The target, a bacterial single-stranded DNA-binding protein: MLNITATGNLVADPEQNTVQTSQGNLEVTKMRLLVNKKKGQEEIVTALDCSIWGNKGNPAMAYLKKGDQVTIAGAGNINTFTKQNGEAGASIEVNVQEYSLPPKPKEVNWQSSPRVPETNELPF

The starting binder, a nanobody: QVQLQESGGGLVQAGSSLRLACAATGSLPDIPTMGWYRQAPGKQRGMVAIITIRGTTNYADSVKGRFTISRDNAKNTVYLQMNSLKPEDTATYYCHASKLPIPGGFMGVDNYWGQGTQVTVSS

This is the structural model for those sequences.
Amino acid sequence: MLNITATGNLVADPEQNTVQTSQGNLEVTKMRLLVNKKKGQEEIVTALDCSIWGNKGNPAMAYLKKGDQVTIAGAGNINTFTKQNGEAGASIEVNVQEYSLPPKPKEVNWQSSPRVPETNELPF
Amino acid sequence: QVQLQESGGGLVQAGSSLRLACAATGSLPDIPTMGWYRQAPGKQRGMVAIITIRGTTNYADSVKGRFTISRDNAKNTVYLQMNSLKPEDTATYYCHASKLPIPGGFMGVDNYWGQGTQVTVSS
């Protein structure tokens, strides 16, 4: 078993789809995480293709957006490939078992619940 | 603690409509996601629809175009409008809510479920 823990930033907002199984519909939340590491003057970027199965991915859909920092932990699989420029690349597929949400800003006590959806968008 | 109470289920004929409601009570900061799941006999509980605090929705393919999820923030209530009901929609429908973990917990999400409401669609 390959276990992966990583911290990085989202390329885009998480997206949720459904998979029809013989036992019913199962939601899957997908997100791509970029992990950056400096090595001298160079920057090394590793892409993680993360999948969160079932309802535990629902908070990711609510809280995470493009650019947010996320820590994930889960079962990994490594894919290697050749980039268009001929250089080697790699991505890691992660079946996410646990993830962190970004800390909320320390904007204490929003007395008015954010009715942001009702002012310009759909509710919550 | 969040408590969920479903209502609106019943027995209807194919082609009919029903509207399910789920009222959330208890300690209520804004609830980031709410949704509906259903379980037919011999099946696992499966996703029907979810709605986030930002208004993003997701639907099972089998209900797209027939079911609409919505939320009334003033009542802390989520709705599922079910149109063009089919016998295959027969199931116990469960309201679901997820909430932010308590500060200091690593990667935990609190999940809350209602007791379920029966929807039966006769041919």
């Amino acid at each position: 078993m390959l276990n992966i823990t990583a911290t990085g930033n989202l390329v885009a907002d998480p997206e949720q789809n459904t998979v029809q199984t013989s036992q019913g519909n199962l939601e899957v939340t997908k997100m791509r995480l970029l992990v950056n590491k400096k090595k001298g003057q160079e920057e090394i970027v590793t892409a993680l293709d993360c999948s969160i199965w079932g309802n535990k991915g629902n908070p990711a859909m609510a809280y995470l957006k493009k650019g947010d920092q996320v820590t994930i932990a889960g079962a990994g699989n490594i894919n290697t490939f050749t980039k268009q420029n001929g250089e080697a690349g790699a991505s890691i597929e992660v079946n996410v078992q646990e993830y962190s949400l970004p800390p909320k800003p320390k904007e204490v006590n929003w007395q008015s619940s954010p009715r942001v959806p009702e002012t310009n968008e759909l509710p919550f | 603690q969040v408590q969920l109470q479903e209502s609106g289920g019943g027995l209807v004929q194919a082609g009919s409509s029903l509207r399910l409601a789920c009222a959330a009570t208890g300690s209520l900061p804004d609830i980031p996601t709410m949704g509906w799941y259903r379980q037919a006999p011999g099946k696992q509980r499966g996703m029907v629809a979810i709605i986030t605090i930002r208004g993003t929705t997701n639907y099972a393919d089998s209900v797209k175009g027939r079911f609409t999820i919505s939320r009334d923030n003033a009542k802390n209530t989520v709705y599922l409008q079910m149109n063009s009901l089919k016998p295959e929609d027969t199931a116990t429908y469960y309201c679901h809510a997820s909430k932010l973990p308590i500060p200091g917990g690593f990667m935990g999400v609190d999940n809350y479920w209602g007791q379920g409401t029966q929807v039966t669609v006769s041919s």

Numbering runs sequentially along each chain, without an antibody scheme. Every structure here, and every gain, loss or neutral effect, is a computational estimate rather than a measurement.

The starting binder's loops (CDRs) meet a largely helical stretch of the target, N55 to Y63, and reach target Q16 and L101. Its framework lies against target T18, Q23, N25 and E27.

## Mutant 1

Problem: What does R54K in CDR2 do?

Solution: Predicted binding is essentially unchanged, and the starting design stays. Arginine hydrogen-bonds to the target backbone at M61, A62 and L64. In a shifted pose, lysine bonds only to target A62 and rests against it, suggesting that the full set of bonds is dispensable.

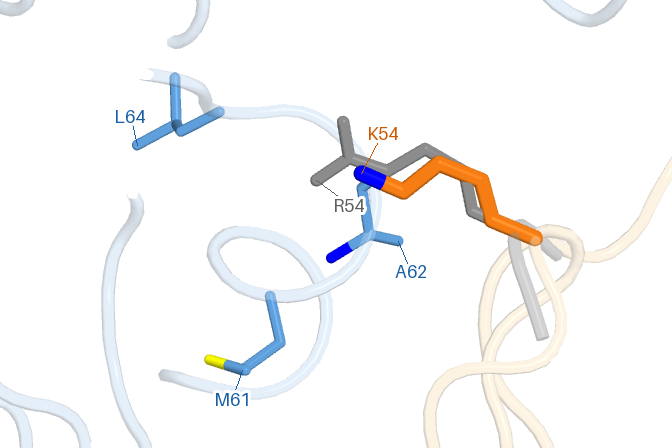
R54K beside target M61, A62 and L64, with the old binder overlaid on the new pose (old side chain gray, new orange, target blue). Each close-up shows one of several predicted models, with close polar atoms joined by dashes; the text counts only contacts that most of the models share.

## Mutant 2

Problem: What follows from D30H in CDR1 with R54S in CDR2?

Solution: Predicted binding is greatly reduced, and no reliable pose emerges. Binder D30 has no stable contact to lose, so a likely cause is that serine is too short to replace arginine's hydrogen bonds, though neither substitution is tested alone.

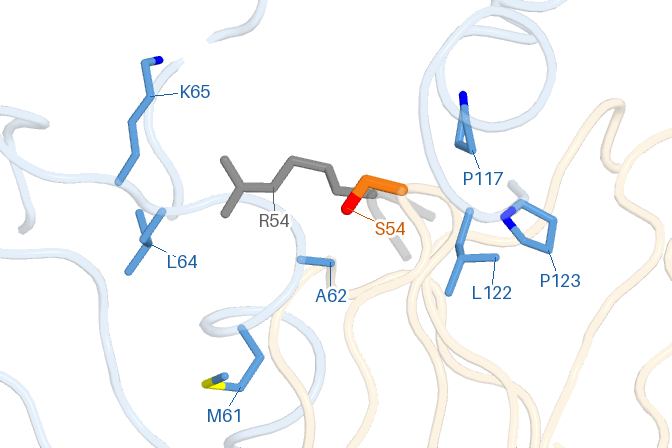
R54S overlaid on the earlier pose, near target M61, A62, L64 and K65.

## Mutant 3

Problem: How does P32I in CDR1 fare with S98H and I102R in CDR3?

Solution: The trio is predicted to stabilize the complex greatly and is carried forward. Isoleucine retains proline's contact with target Y63 and adds P59. Serine only grazes the target, whereas histidine packs against its N55 and P59. Neither residue at binder position 102 makes a lasting contact.

The pose shifts: binder I31 and M34 meet target W110, and binder I53 meets target V108, while R54 loses its bonds to target M61 and L64. Broader nonpolar packing may explain the gain, but no substitution can take sole credit.

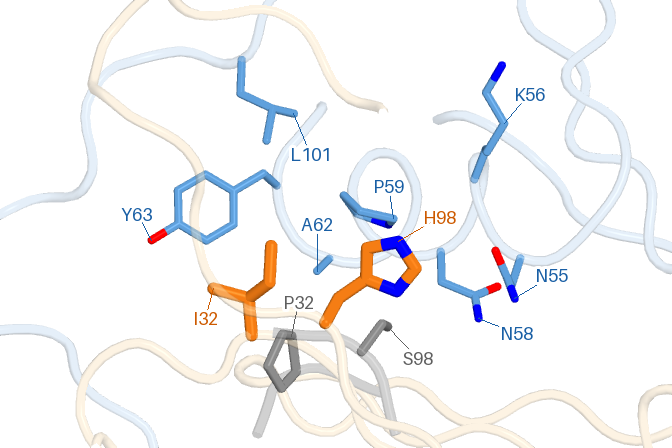
P32I and S98H near target N55, P59 and Y63.

## Mutant 4

Problem: What happens with I32T in CDR1 and R54V in CDR2?

Solution: Predicted binding falls far below that of the best design so far, with no dependable pose. Polar threonine may suit target P59 and Y63 less well than isoleucine. Valine removes a positive charge near target K65, but cannot reproduce arginine's hydrogen bond to target A62.

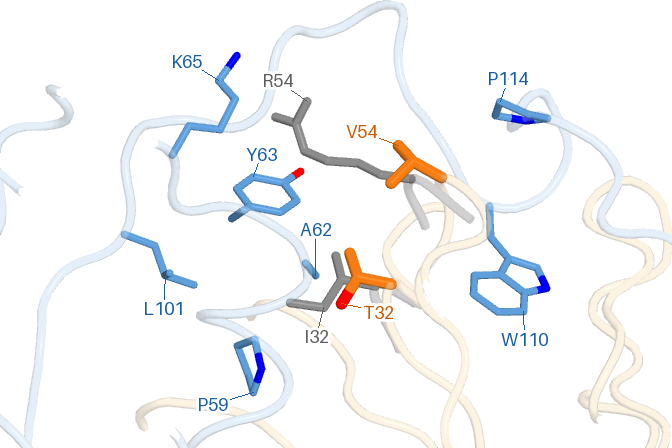
I32T and R54V overlaid on the earlier pose, near target P59, A62, Y63 and K65.

## Mutant 5

Problem: What about L28I in CDR1 with R54E in CDR2?

Solution: This pair is predicted to destabilize the complex strongly, leaving the pose uncertain. Glutamate might seem a good partner for target K65, but it cannot donate a hydrogen bond to the target backbone, which may matter more. Binder L28's contact with target Q111 could also suffer.

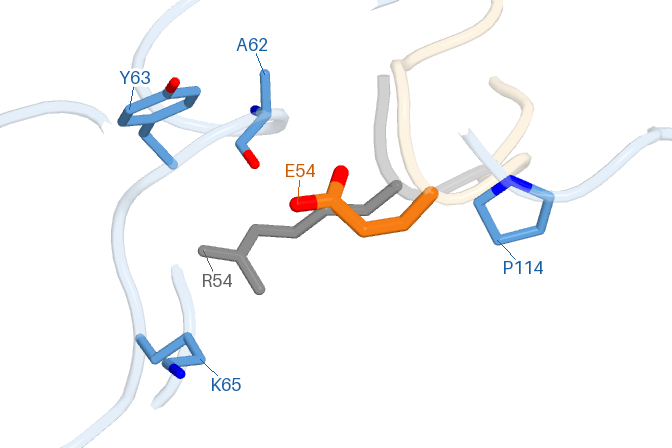
R54E overlaid on the earlier pose, near target A62 and K65.

## Mutant 6

Problem: What is the effect of P101I in CDR3?

Solution: Predicted binding is improved, and the substitution is kept. Proline touches target L101, while isoleucine has no steady partner, so the benefit appears indirect. Removing proline's ring may let the binder settle differently: its I32 and R54 now pack against target A62, and R54 regains its bond to target L64.

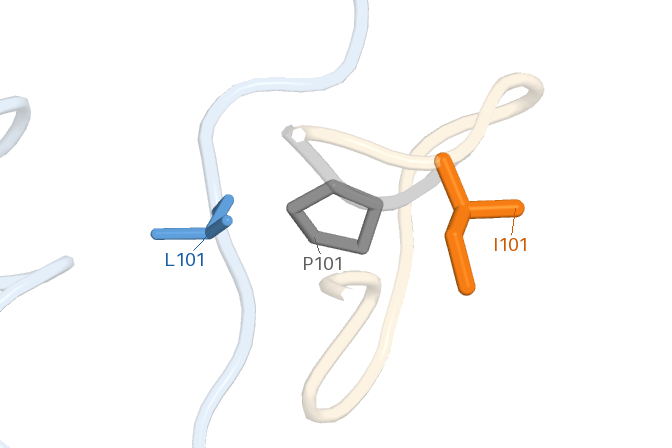
P101I with target L101.

## Mutant 7

Problem: How do T52R and T57I, both in CDR2, fare?

Solution: Predicted binding drops sharply, and the binder cannot be placed with confidence. Its small T52 sits against target M61 and A62, where arginine may not fit. Binder T57 has no regular contact, though its replacement could contribute.

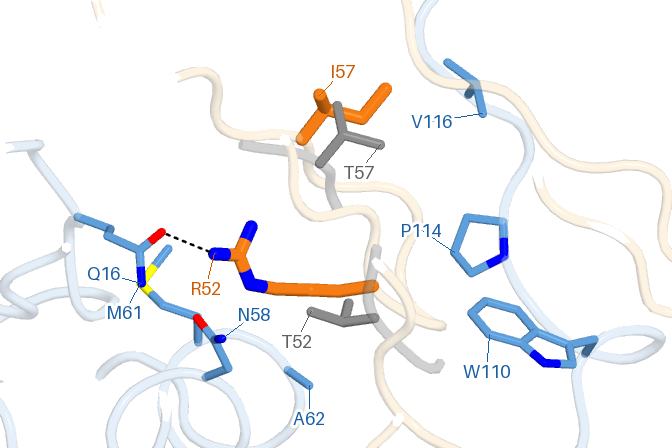
T52R and T57I with target Q16, M61 and A62.

## Mutant 8

Problem: What comes of I32V in CDR1 with R102I in CDR3?

Solution: Predicted binding is reduced. The shorter valine touches target Y63 instead of P59 and A62, and binder F106 loses target S100. R102I removes a like charge near target K104, but any relief seems outweighed by the lost packing.

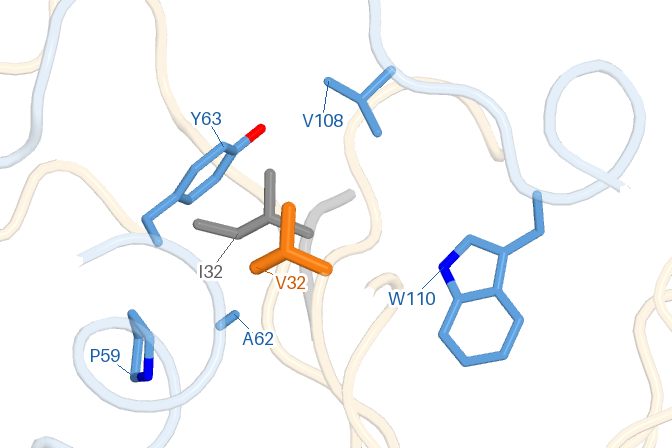
I32V near target P59, A62 and Y63.

## Mutant 9

Problem: What if CDR3 takes H98S, R102I and V109G?

Solution: The complex is predicted to be much less stable, and no trustworthy pose results. Binder H98 and V109 both lie against target P59, with H98 also covering target N55. Shrinking both probably uncovers this patch, although their effects cannot be separated from that of R102I.

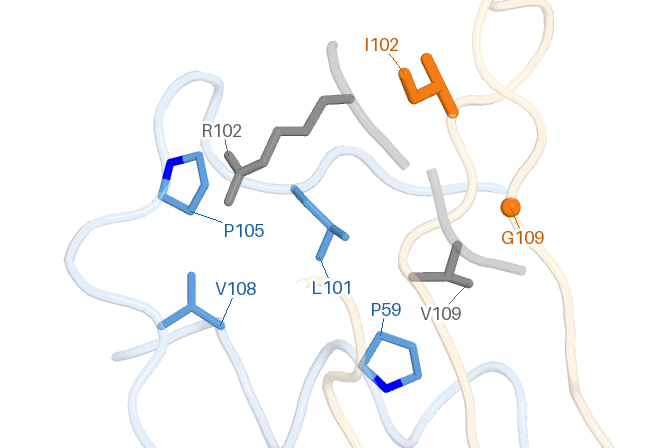
R102I and V109G overlaid on the earlier pose, with target P59, L101 and P105.

## Mutant 10

Problem: What do N58R in CDR2 and G108S in CDR3 do?

Solution: They are predicted to destabilize the complex greatly. Asparagine hydrogen-bonds to both the backbone and side chain of target Q16. Arginine reaches target M61 but keeps only the backbone bond, suggesting a poorer polar fit. Binder position 108 still has no steady partner, and contacts elsewhere are both gained and lost, so the cause is uncertain.

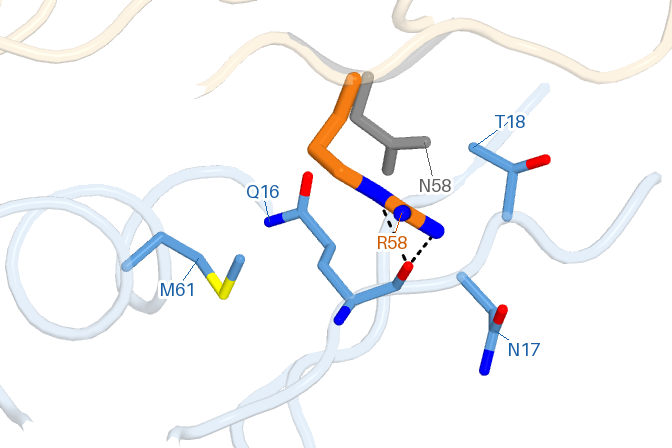
N58R near target Q16 and M61.

## Mutant 11

Problem: How do I53H and Y59L in CDR2 combine with L100A in CDR3?

Solution: Predicted binding is reduced. Histidine keeps target V108 and W110, loses N109, and adds A62, Y63 and a backbone bond to Q111. However, alanine gives up leucine's packing against target Y63, and binder R54 loses its packing on target A62 and its bond to L64. These losses may outweigh the gains. Binder position 59 only brushes target T18 either way.

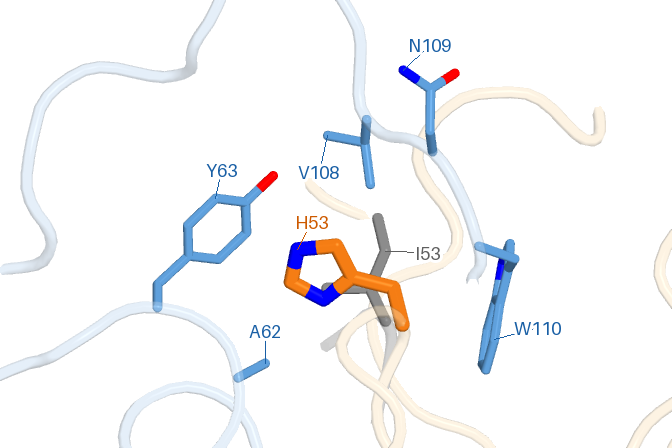
I53H among target A62, Y63, V108 and W110.

## Mutant 12

Problem: What results from N58D in CDR2 with L100M and F106I in CDR3?

Solution: A large loss of binding is predicted, with no reliable pose. Aspartate lacks the hydrogen-bond donor that asparagine offers target Q16, methionine may fit target Y63 differently, and isoleucine lacks the ring that spans target T71, Y99 and S100. Any of these could contribute.

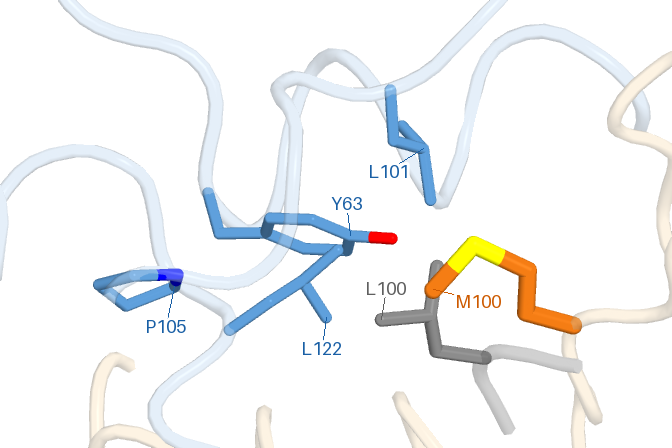
L100M with target Y63 and L101.

## Mutant 13

Problem: What about I51T and T52N in CDR2 with H98L in CDR3?

Solution: Predicted binding is greatly reduced. T52N keeps target A62 but loses M61, while H98L keeps target P59 but trades N55 for N58. Binder position 51 remains marginal, and binder I50 and I53 lose target N58 and N109, respectively. A poorer fit along the helical stretch is plausible.

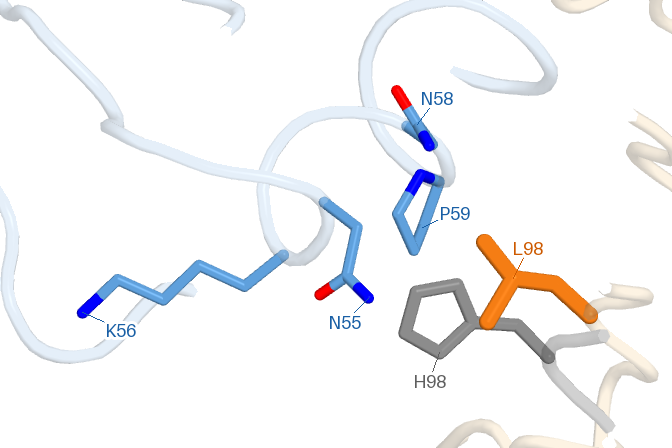
H98L near target N55, N58 and P59.

## Mutant 14

Problem: What happens when CDR1 takes P29N and D30T?

Solution: The pair is predicted to stabilize the complex and joins the best design so far. Unlike proline, binder N29 forms a backbone-to-backbone hydrogen bond with target W110, perhaps because it has a free backbone NH. Binder position 30 still only skims target V108.

Binder R71 gains bonds to target S113 and V116, and binder N73 meets target Q111, although I32 loses target A62. A closer hold on the target's C-terminal region may explain the gain.

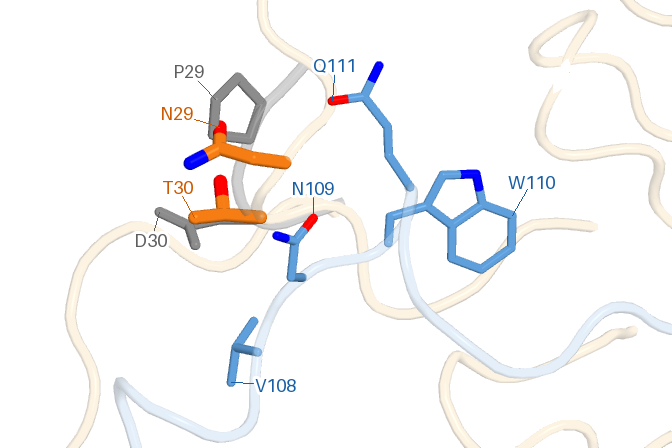
P29N and D30T beside target V108, W110 and Q111.

## Mutant 15

Problem: How does I53V in CDR2 fare with L100S and G104R in CDR3?

Solution: Predicted binding falls steeply. Valine preserves the contacts with target V108, N109 and W110, but serine largely abandons leucine's packing against target Y63 and V108. G104R loses a backbone bond to target L101, perhaps because the loop needs glycine's flexibility. Binder N29, R54 and R71 also lose hydrogen bonds.

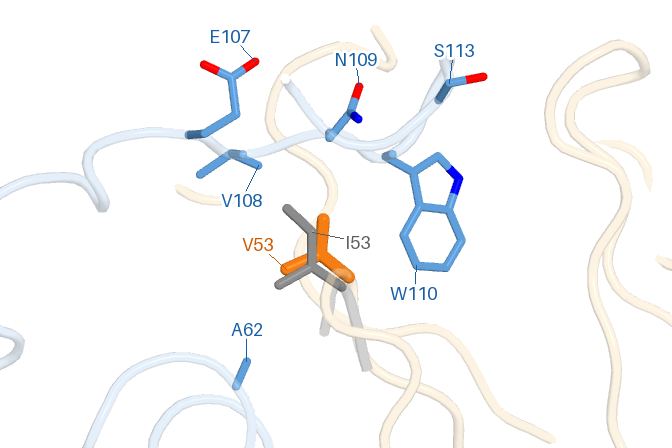
I53V beside target V108, N109 and W110.

## Mutant 16

Problem: What do I32F in CDR1 and G104E in CDR3 do?

Solution: They are predicted to destabilize the complex severely, and the pose is unresolved. Phenylalanine may be too bulky where isoleucine meets target P59, and glutamate may disturb glycine's backbone pairing with target L101.

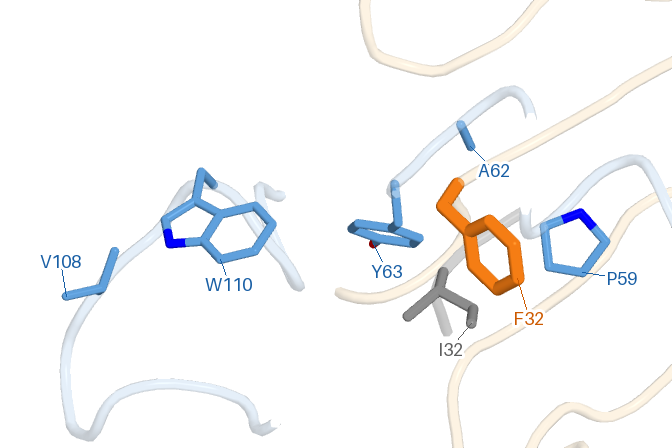
I32F near target P59, A62 and Y63.

## The resulting design

The best design overall is mutant 14: QVQLQESGGGLVQAGSSLRLACAATGSLNTIITMGWYRQAPGKQRGMVAIITIRGTTNYADSVKGRFTISRDNAKNTVYLQMNSLKPEDTATYYCHAHKLIRPGGFMGVDNYWGQGTQVTVSS

It carries P29N, D30T, P32I, S98H, P101I and I102R. Its predicted binding is greatly improved over the start, with moderate confidence in the modelled interface.

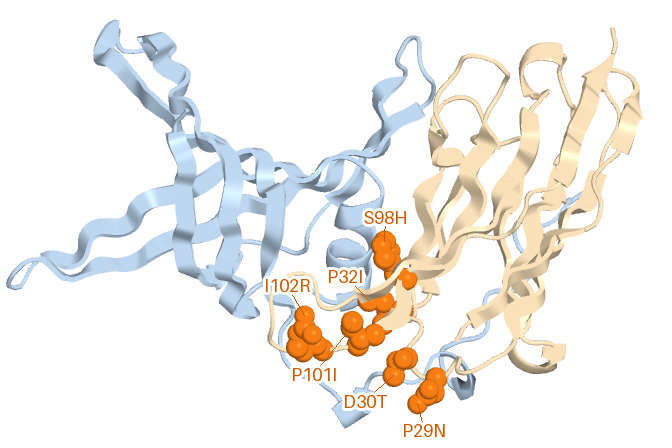
The final complex, with the target pale blue, the binder pale orange and the substituted side chains as orange spheres.

## What this target wants

Along the target's helical stretch, the predictions favor a medium-sized nonpolar side chain at binder position 32, with H98 and V109 also covering target P59, and L100 against target Y63. In CDR2 they favor a compact T52, a long, positive hydrogen-bond donor at 54, and a neutral amide at 58 facing target Q16.

The modelled interface also rests on binder G104 to M107 lying along target E98 to L101, with an aromatic ring at binder 106. Nonpolar binder I31, M34 and I53 gather around target W110, supported by hydrogen bonds from binder N29 and R71. Framework Y37, Q44 and M47 make contacts in both the starting and final designs but are untested.

The predictions argue against short or acidic residues at binder position 54, bulk at 52, charge at 58, trimming 32, 98, 100 or 109, and replacing G104. Most of these preferences are inferred from combined substitutions, so each is tentative on its own.